# Fitting a minibinder to a strand edge and a hydrophobic face

An exposed β-strand edge beside a hydrophobic face poses a double chemical problem: a binder has to satisfy backbone hydrogen bonds while covering nonpolar surface and accommodating the polar groups around it. The target here was such a site on a Roadblock/LAMTOR2 domain-containing protein from Bacillariophycidae. All structures and outcomes below were predicted computationally, and none was tested experimentally.

Target sequence: MSTAHASGTIPTTVDNANLQELEDTVSRLASHKGVQSVMILNRAGDMLVSRQAGPEAAKFAKQLLETASAYLTSLSEDDEISFLQIRSKQHRELMIAPHEGYLLAVLKR

Starting 65-residue minibinder: MKIIDYEYIYKDKDGDKFLFRLIKISPDDGKNDDIYYIRILIKNKKDKKLSFEDVIDLILKFLDQ

Here is the predicted structure of the unmutated complex.
């Protein structure tokens, strides 16, 4: 497997150059006002890169997306979630976006 | 309880349009422990998928709100 270029493409397998792209992405997201945590998980649920995110946050984000997806699929089998945002009573927001088997999650305070 | 349900068009970097549905749920009086806000962008599985950059741009858009 090889990475032919770095511009905006995430290959199906991560190597050193692609990991740097993921780290740059996480850093850009984490630089925004109010962002507490950022994480990118692979298809197996392993944390590839993160900022201030531990395994419990990763498990929660994955379970939440899986549960919401199962519910929506039961209503319409042709639909899928592209983006999920939950704002809690304490005004914390969790944004979850699946992509090609990866999961990107951002927690904002 | 107030429900806001509308369609949203996202245009990716290639100019392709994606029709999303947003559902926002908020309590009117704020006295309950319900989730203040659920925003779900739902697309048909047969449609072209967003690129990773498009997903990042979408997240950045909502972070700036």
């Amino acid at each position: 497997m090889s990475t032919a270029h770095a511009s905006g493409t995430i290959p199906t397998t991560v190597d050193n150059a692609n990991l740097q792209e993921l780290e740059d992405t996480v850093s850009r997201l984490a630089s925004h006002k109010g962002v507490q945590s950022v994480m990118i998980l692979n298809r197996a649920g392993d944390m590839l890169v993160s900022r201030q995110a531990g395994p419990e946050a990763a498990k929660f984000a994955k379970q939440l997306l899986e549960t919401a997806s199962a519910y929506l699929t039961s209503l319409s089998e042709d639909d899928e979630i592209s983006f999920l945002q939950i704002r809690s009573k304490q005004h914390r927001e969790l944004m979850i976006a699946p992509h090609e088997g990866y999961l990107l999650a951002v927690l904002k305070r | 309880m107030k429900i806001i349900d509308y369609e949203y068009i996202y245009k990716d970097k290639d100019g392709d349009k994606f029709l999303f549905r947003l559902i926002k749920i908020s309590p009117d009086d704020g006295k309950n422990d319900d989730i203040y806000y659920i925003r779900i962008l739902i697309k048909n599985k047969k449609d072209k998928k967003l690129s990773f950059e498009d997903v990042i741009d979408l997240i950045l858009k909502f972070l700036d709100q």

The binder's third strand paired with the target's strand from Glu80 to Arg87, while its helix lay across target Leu29, Phe83, Met95 and Leu104. Each trial mutated the running best, and its mutations were carried forward only if the design improved.

## The paired strand and the helix beside it

Trial 1 combined tyrosine 37 to phenylalanine, leucine 41 to valine and isoleucine 59 to phenylalanine. What this produced was essentially unaltered predicted binding. Both strand positions kept their backbone hydrogen bonds, which need no particular side chain. The binder's Phe59 reached beyond target Phe83 and Leu104 to Met95, Ala97, Val106 and their neighbours, but the wider coverage brought no net gain in this combination.

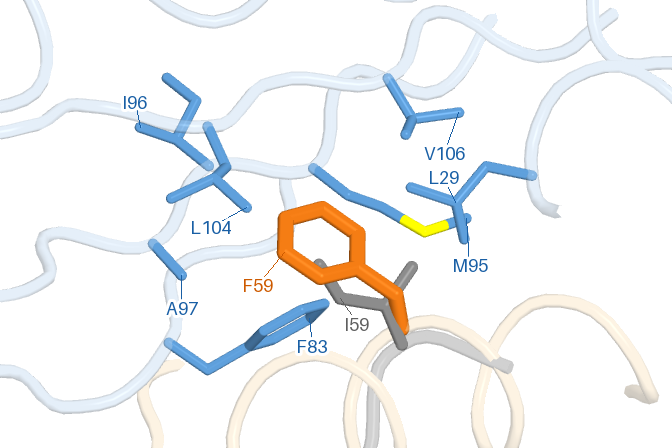
Isoleucine 59 to phenylalanine, with the old side chain gray, the new one orange and target residues including Phe83 and Leu104 blue. In every panel, a dashed line is a polar contact in that particular model; the text goes by what most predictions agree on, which may be fewer bonds.

Trial 2 changed threonine's hydrophobic counterpart, valine 55, to threonine, and the predicted outcome was a large improvement in binding. In the binder's helix, Val55 had only grazed target Ala97 and His99, whereas Thr55 hydrogen-bonded to His99. Threonine swaps a methyl for a hydroxyl with little change in shape, so it probably gave the histidine a partner without crowding it. Binder Phe52 also gained packing against target Thr25 and Leu104, although the backbone of binder Leu50 lost its bond to His99. This became the running best.

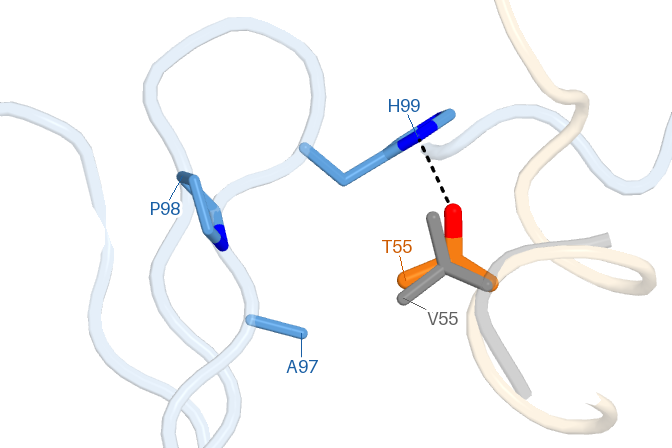
Valine 55 to threonine, with target Ala97, Pro98 and His99.

Trial 3 changed lysine 45 to arginine, and this variant was expected to bind far more weakly than the running best. In the loop after the binder's third strand, Lys45 had bonded to the backbone of target Glu77 and lain along Asp78, Asp79 and Glu80. Arginine kept only the Asp78 contacts. The charge was unchanged, so the broader guanidinium group may have fitted this acidic stretch poorly.

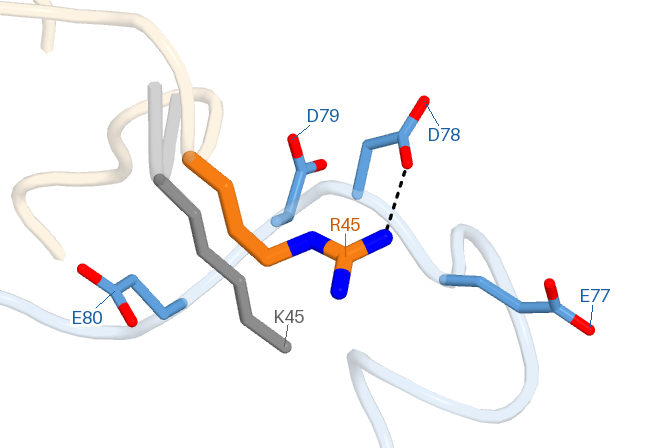
Lysine 45 to arginine, with target Glu77 through Glu80.

Trial 4 made three helix mutations: phenylalanine 52 to tryptophan, glutamate 53 to arginine and phenylalanine 62 to leucine. Together they produced much weaker predicted binding. Trp52 traded target Ile10 and Thr25 for target Leu22 and Ile40, while Leu62 still met target Phe83. Arg53 gave up the salt bridge to target Arg28, which may have outweighed any relief of repulsion from target Glu21, though no single mutation could be blamed.

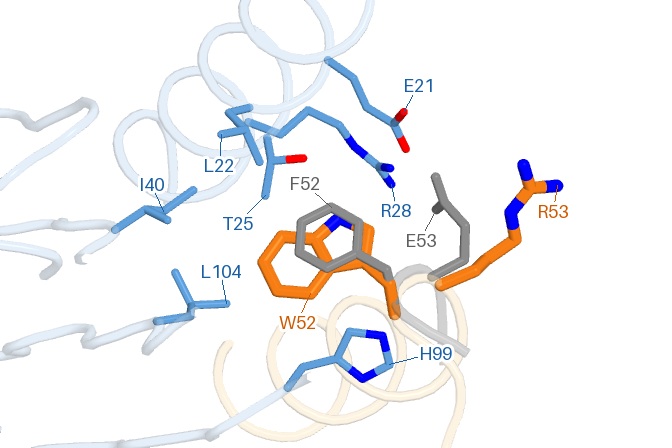
Phenylalanine 52 to tryptophan and glutamate 53 to arginine, near target Glu21, Thr25, Arg28 and His99.

## The flanking loops, the strand and the helix ends

Trial 5 combined aspartate 33 to glutamate, aspartate 34 to arginine and leucine 63 to isoleucine. The computed outcome was no real change in binding. At the end of the binder's helix, Ile63 preserved the packing against target His32, Val35, Met95 and Lys108, as suited a similar aliphatic side chain. Backbone hydrogen bonds from binder position 63 to target Lys108, and from position 34 to target Lys89, disappeared without evident net cost.

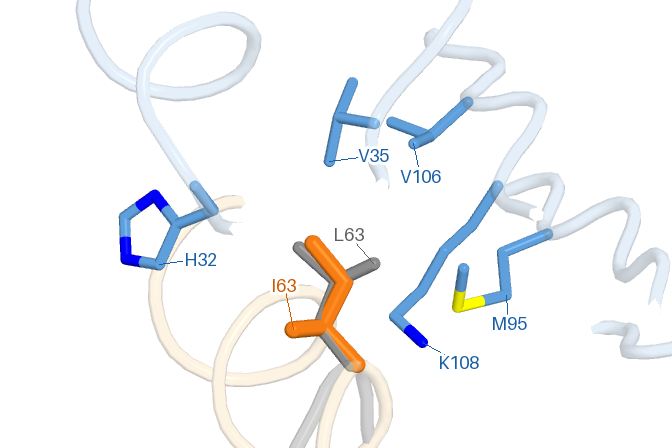
Leucine 63 to isoleucine, near target His32, Val35, Met95 and Lys108.

Trial 6 changed aspartate 34 to glutamate, giving a variant expected to bind about as tightly as the running best. The longer acid kept this loop's backbone bond to target Lys89. Elsewhere, binder Lys49 lost its salt bridge with target Glu80, suggesting that this pair contributed little.

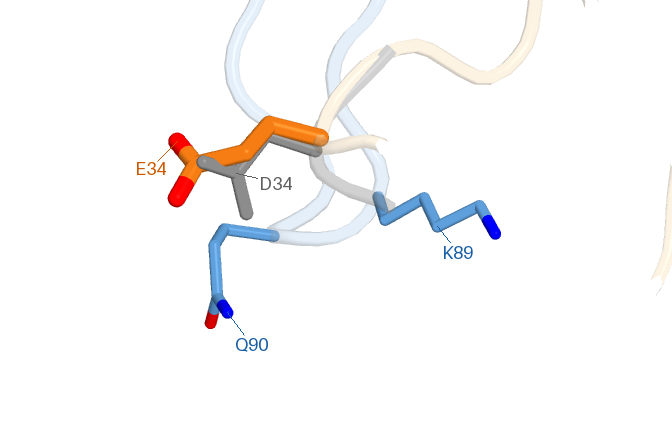
Aspartate 34 to glutamate, with target Lys89 and Gln90.

Trial 7 brought together leucine 41 to methionine, asparagine 44 to tyrosine and lysine 45 to arginine. What came out was far weaker modelled binding. Met41 maintained the pairing with target Ser82 and Phe83, but neither Tyr44 nor Arg45 held a lasting contact with the target. Losing Lys45 was the likeliest cause, since that mutation had been damaging alone.

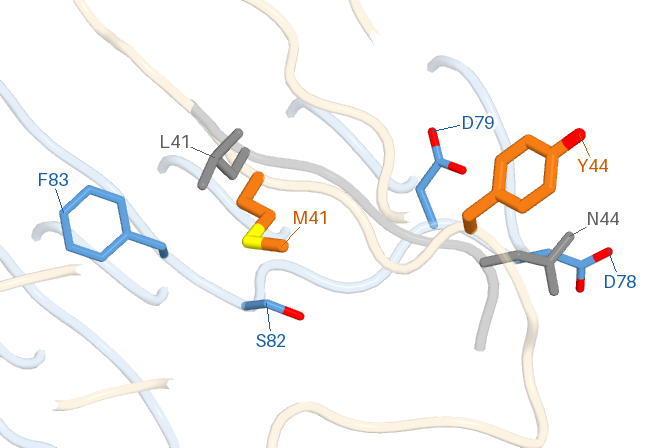
Leucine 41 to methionine and asparagine 44 to tyrosine, with target Asp78, Asp79, Ser82 and Phe83.

Trial 8 changed leucine 41 to arginine, and the outcome for predicted binding was a large loss. Arg41 kept the strand pairing and still rested on target Phe83, so the local contacts did not explain it. Placing a charge against that nonpolar ring may have been costly. Binder Phe52 also lost contact with target Ile10 and Leu104.

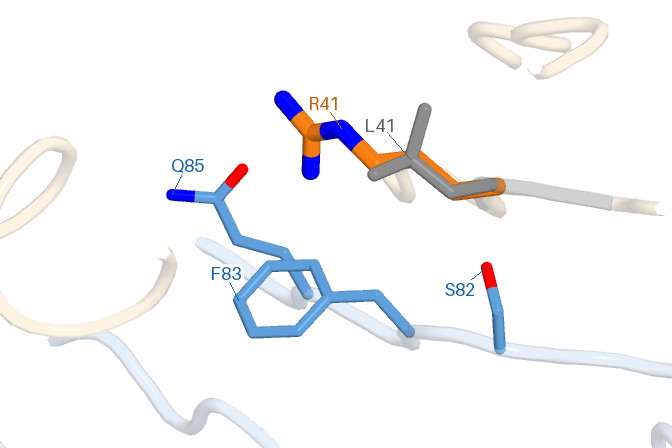
Leucine 41 to arginine, with target Ser82, Phe83 and Gln85.

Trial 9 combined arginine 39 to glutamine, phenylalanine 52 to tryptophan and leucine 63 to aspartate. This variant was expected to bind much more weakly. Gln39 retained only the backbone pairing with target Gln85, while Trp52 gained a hydrogen bond to target Thr25. Asp63 formed a salt bridge with target Lys108 but surrendered leucine's packing on His32, Val35 and Met95. Uncovering that largely nonpolar patch was a plausible cost, although the trial did not isolate it.

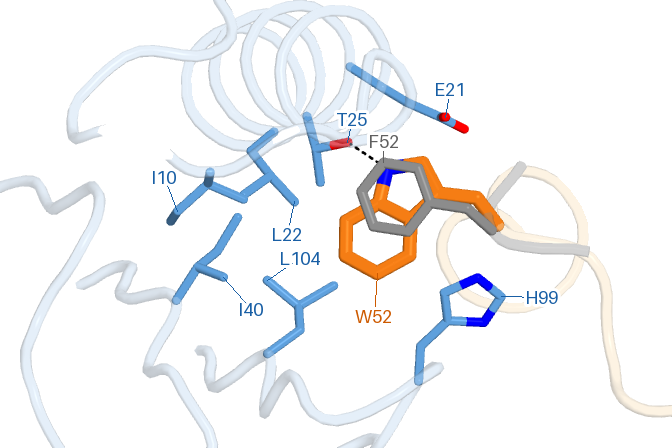
Phenylalanine 52 to tryptophan, near target Leu22, Thr25, His99 and Leu104.

Trial 10 changed aspartate 34 to tyrosine, which produced far weaker predicted binding. The loop lost its backbone bond to target Lys89, and binder Phe52 came away from target Ile10 and Leu104. Arg34 had lost the same bond in trial 5 without a net penalty, so the bond alone was a poor explanation. The bulky ring may instead have shifted how the binder sat.

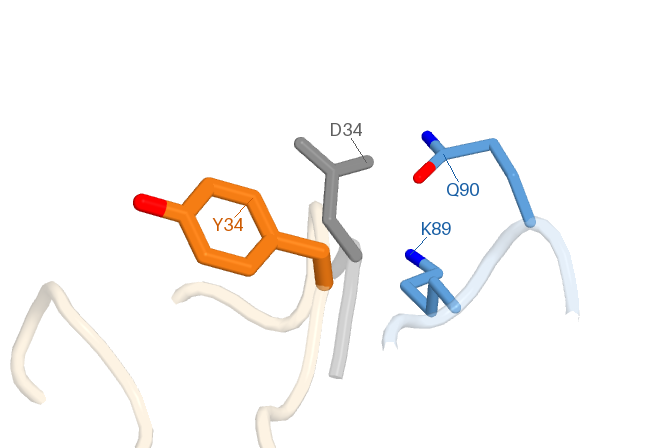
Aspartate 34 to tyrosine, with target Lys89 and Gln90.

## Around target Leu29, His32 and Phe83

Trial 11 changed leucine 60 to isoleucine, and the modelled outcome was no appreciable change in binding. This binder helix position stayed on target Leu29 and added contact with His32. Either isomer apparently covered that part of the target well enough.

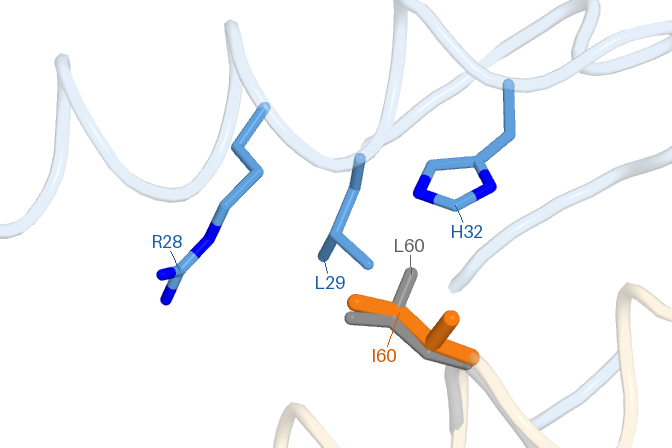
Leucine 60 to isoleucine, with target Arg28, Leu29 and His32.

Trial 12 combined aspartate 33 to glutamate, leucine 41 to methionine and leucine 60 to phenylalanine. The variant was expected to bind more weakly than the running best. Glu33 remained peripheral, Met41 kept leucine's contacts, and Phe60 spread from target Leu29 to Arg28 and His32. Binder Phe52 lost target Ile10, but that had also happened harmlessly in trial 11, so the contacts left this decline unexplained.

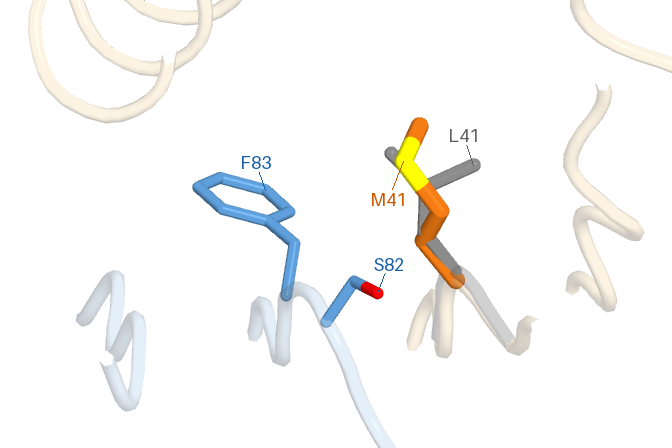
Leucine 41 to methionine, with target Ser82 and Phe83.

Trial 13 introduced aspartate 29 to glutamate, arginine 39 to leucine and leucine 60 to phenylalanine. What these produced was tighter predicted binding. Binder Leu39 gave up arginine's side-chain contacts with target Gln85, kept the backbone pairing and settled against target Phe83, a natural partner for a nonpolar side chain. Phe60 again covered target Arg28, Leu29 and His32. In the binder's loop, Glu29 made no lasting target contact, though Asn32 gained a backbone hydrogen bond to target Lys89. Better burial of Phe83 was a plausible but unproven reason for the gain. All three mutations joined Thr55 in the running best.

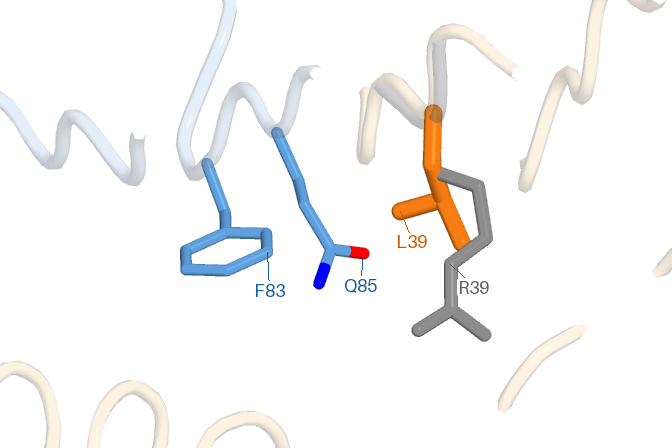
Arginine 39 to leucine, with target Phe83 and Gln85.

Trial 14 combined aspartate 33 to valine, isoleucine 59 to leucine and phenylalanine 62 to lysine. The predicted outcome was a large loss of binding. Val33 lay clear of the target, and binder Asn32 lost its bond to target Lys89. Leu59 touched the same residues as isoleucine, while Lys62 lay against target Phe83 and Met95. A charge on that hydrophobic surface may have been unfavorable, but its effect could not be separated from the others.

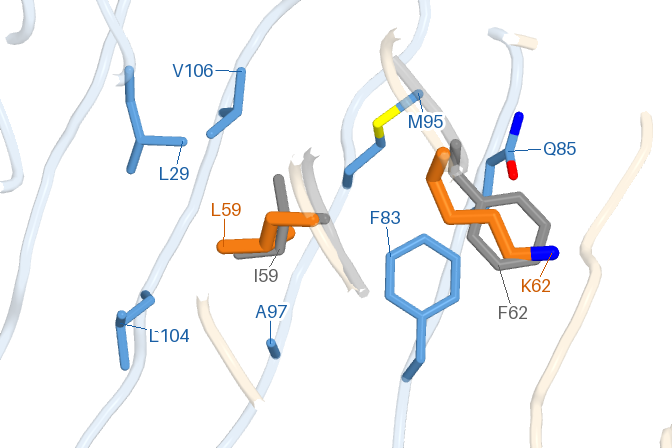
Isoleucine 59 to leucine and phenylalanine 62 to lysine, near target Leu29, Phe83, Met95 and Leu104.

Trial 15 returned phenylalanine 60 to leucine, and the variant was expected to bind about as tightly as the running best. Leucine lost target Arg28 but still covered Leu29 and His32. The ring therefore seemed dispensable, pointing to binder Leu39, Glu29 or both as the source of the gain in trial 13. With no improvement, Phe60 stayed.

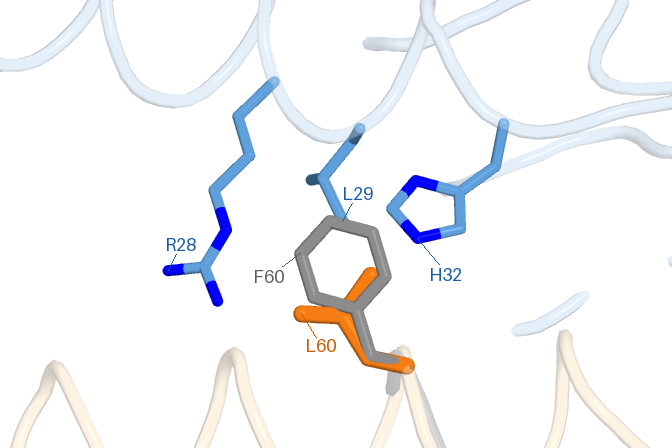
Phenylalanine 60 to leucine, with target Arg28, Leu29 and His32.

## The margins of the strand pairing

Trial 16 combined asparagine 32 to glycine, aspartate 34 to glutamate and asparagine 44 to arginine, which left computed binding essentially unaltered. Gly32 lost the hydrogen bond to target Lys89, while Glu34 kept its own. Arg44, like asparagine, only brushed target Asp78 and Asp79, so placing a positive charge near those acids did not create a salt bridge.

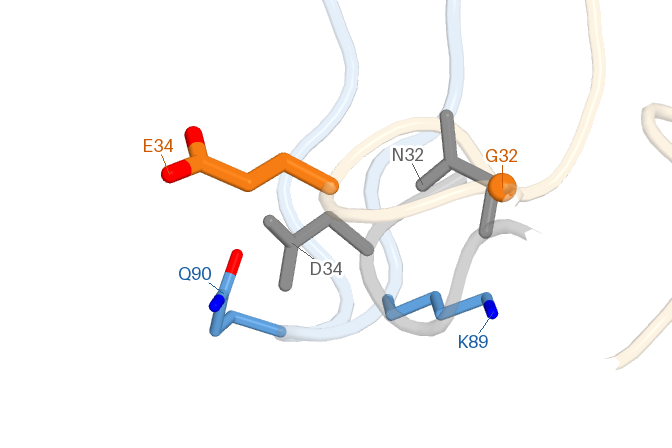
Aspartate 34 to glutamate and asparagine 32 to glycine, with target Lys89 and Gln90.

Trial 17 changed phenylalanine 20 to lysine, and the outcome for predicted binding was a large loss. From the binder's second strand, Phe20 had leaned on target Ser82, whereas lysine found no stable target contact. The bond between binder Thr55 and target His99 also vanished, suggesting that the ring had helped hold the binder's helix in position.

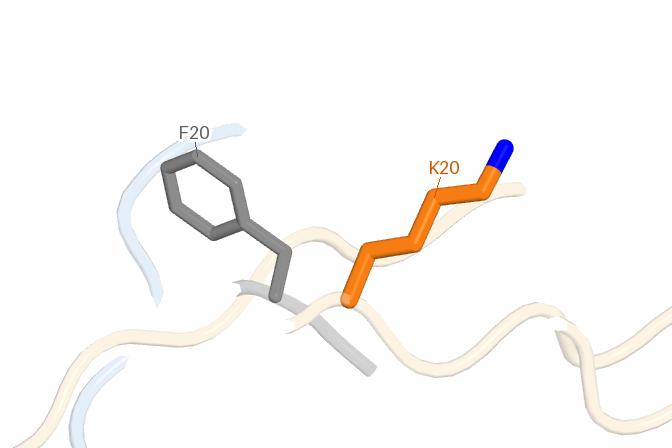
Phenylalanine 20 to lysine, with the old binder laid onto the new pose.

## What this target wanted from a binder

The overall best design came from trial 13 and was predicted to bind far better than the start, with a confidently modelled interface. It carried aspartate 29 to glutamate, arginine 39 to leucine, valine 55 to threonine and leucine 60 to phenylalanine.

Final sequence: MKIIDYEYIYKDKDGDKFLFRLIKISPDEGKNDDIYYILILIKNKKDKKLSFEDTIDLIFKFLDQ

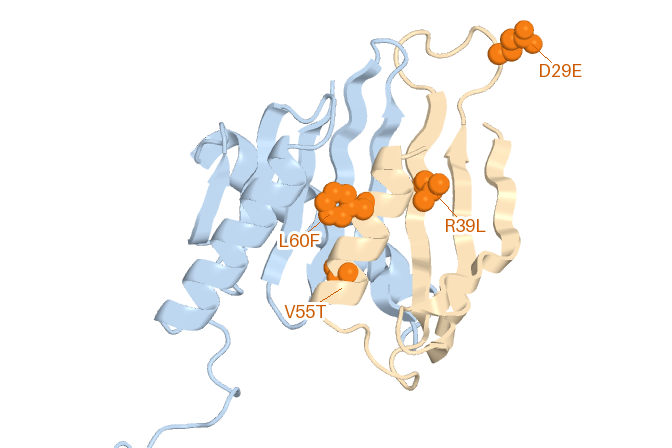
The final complex, with the target pale blue, the binder pale orange and side chains that differ from the start as orange spheres.

The predictions favored a binder strand paired along the target's edge, with Lys45 against its acidic stretch, and a helix offering a small hydroxyl side chain at position 55 to target His99. Around target Phe83 they favored nonpolar binder residues: Leu39, Leu41, Ile59 and Phe62. The best design also kept Phe20, Phe52, Glu53 opposite target Arg28, and an aliphatic residue at position 63, while position 60 accepted leucine, isoleucine or phenylalanine.

The clearest things to avoid in the binder were arginine at 41 or 45, tyrosine at 34 and lysine at 20. Methionine at 41, tryptophan at 52, arginine at 53, lysine at 62 and aspartate at 63 were suspect, but appeared only alongside other mutations. Overall, the predictions favored matching each side chain to its local surface over simply touching more of the target.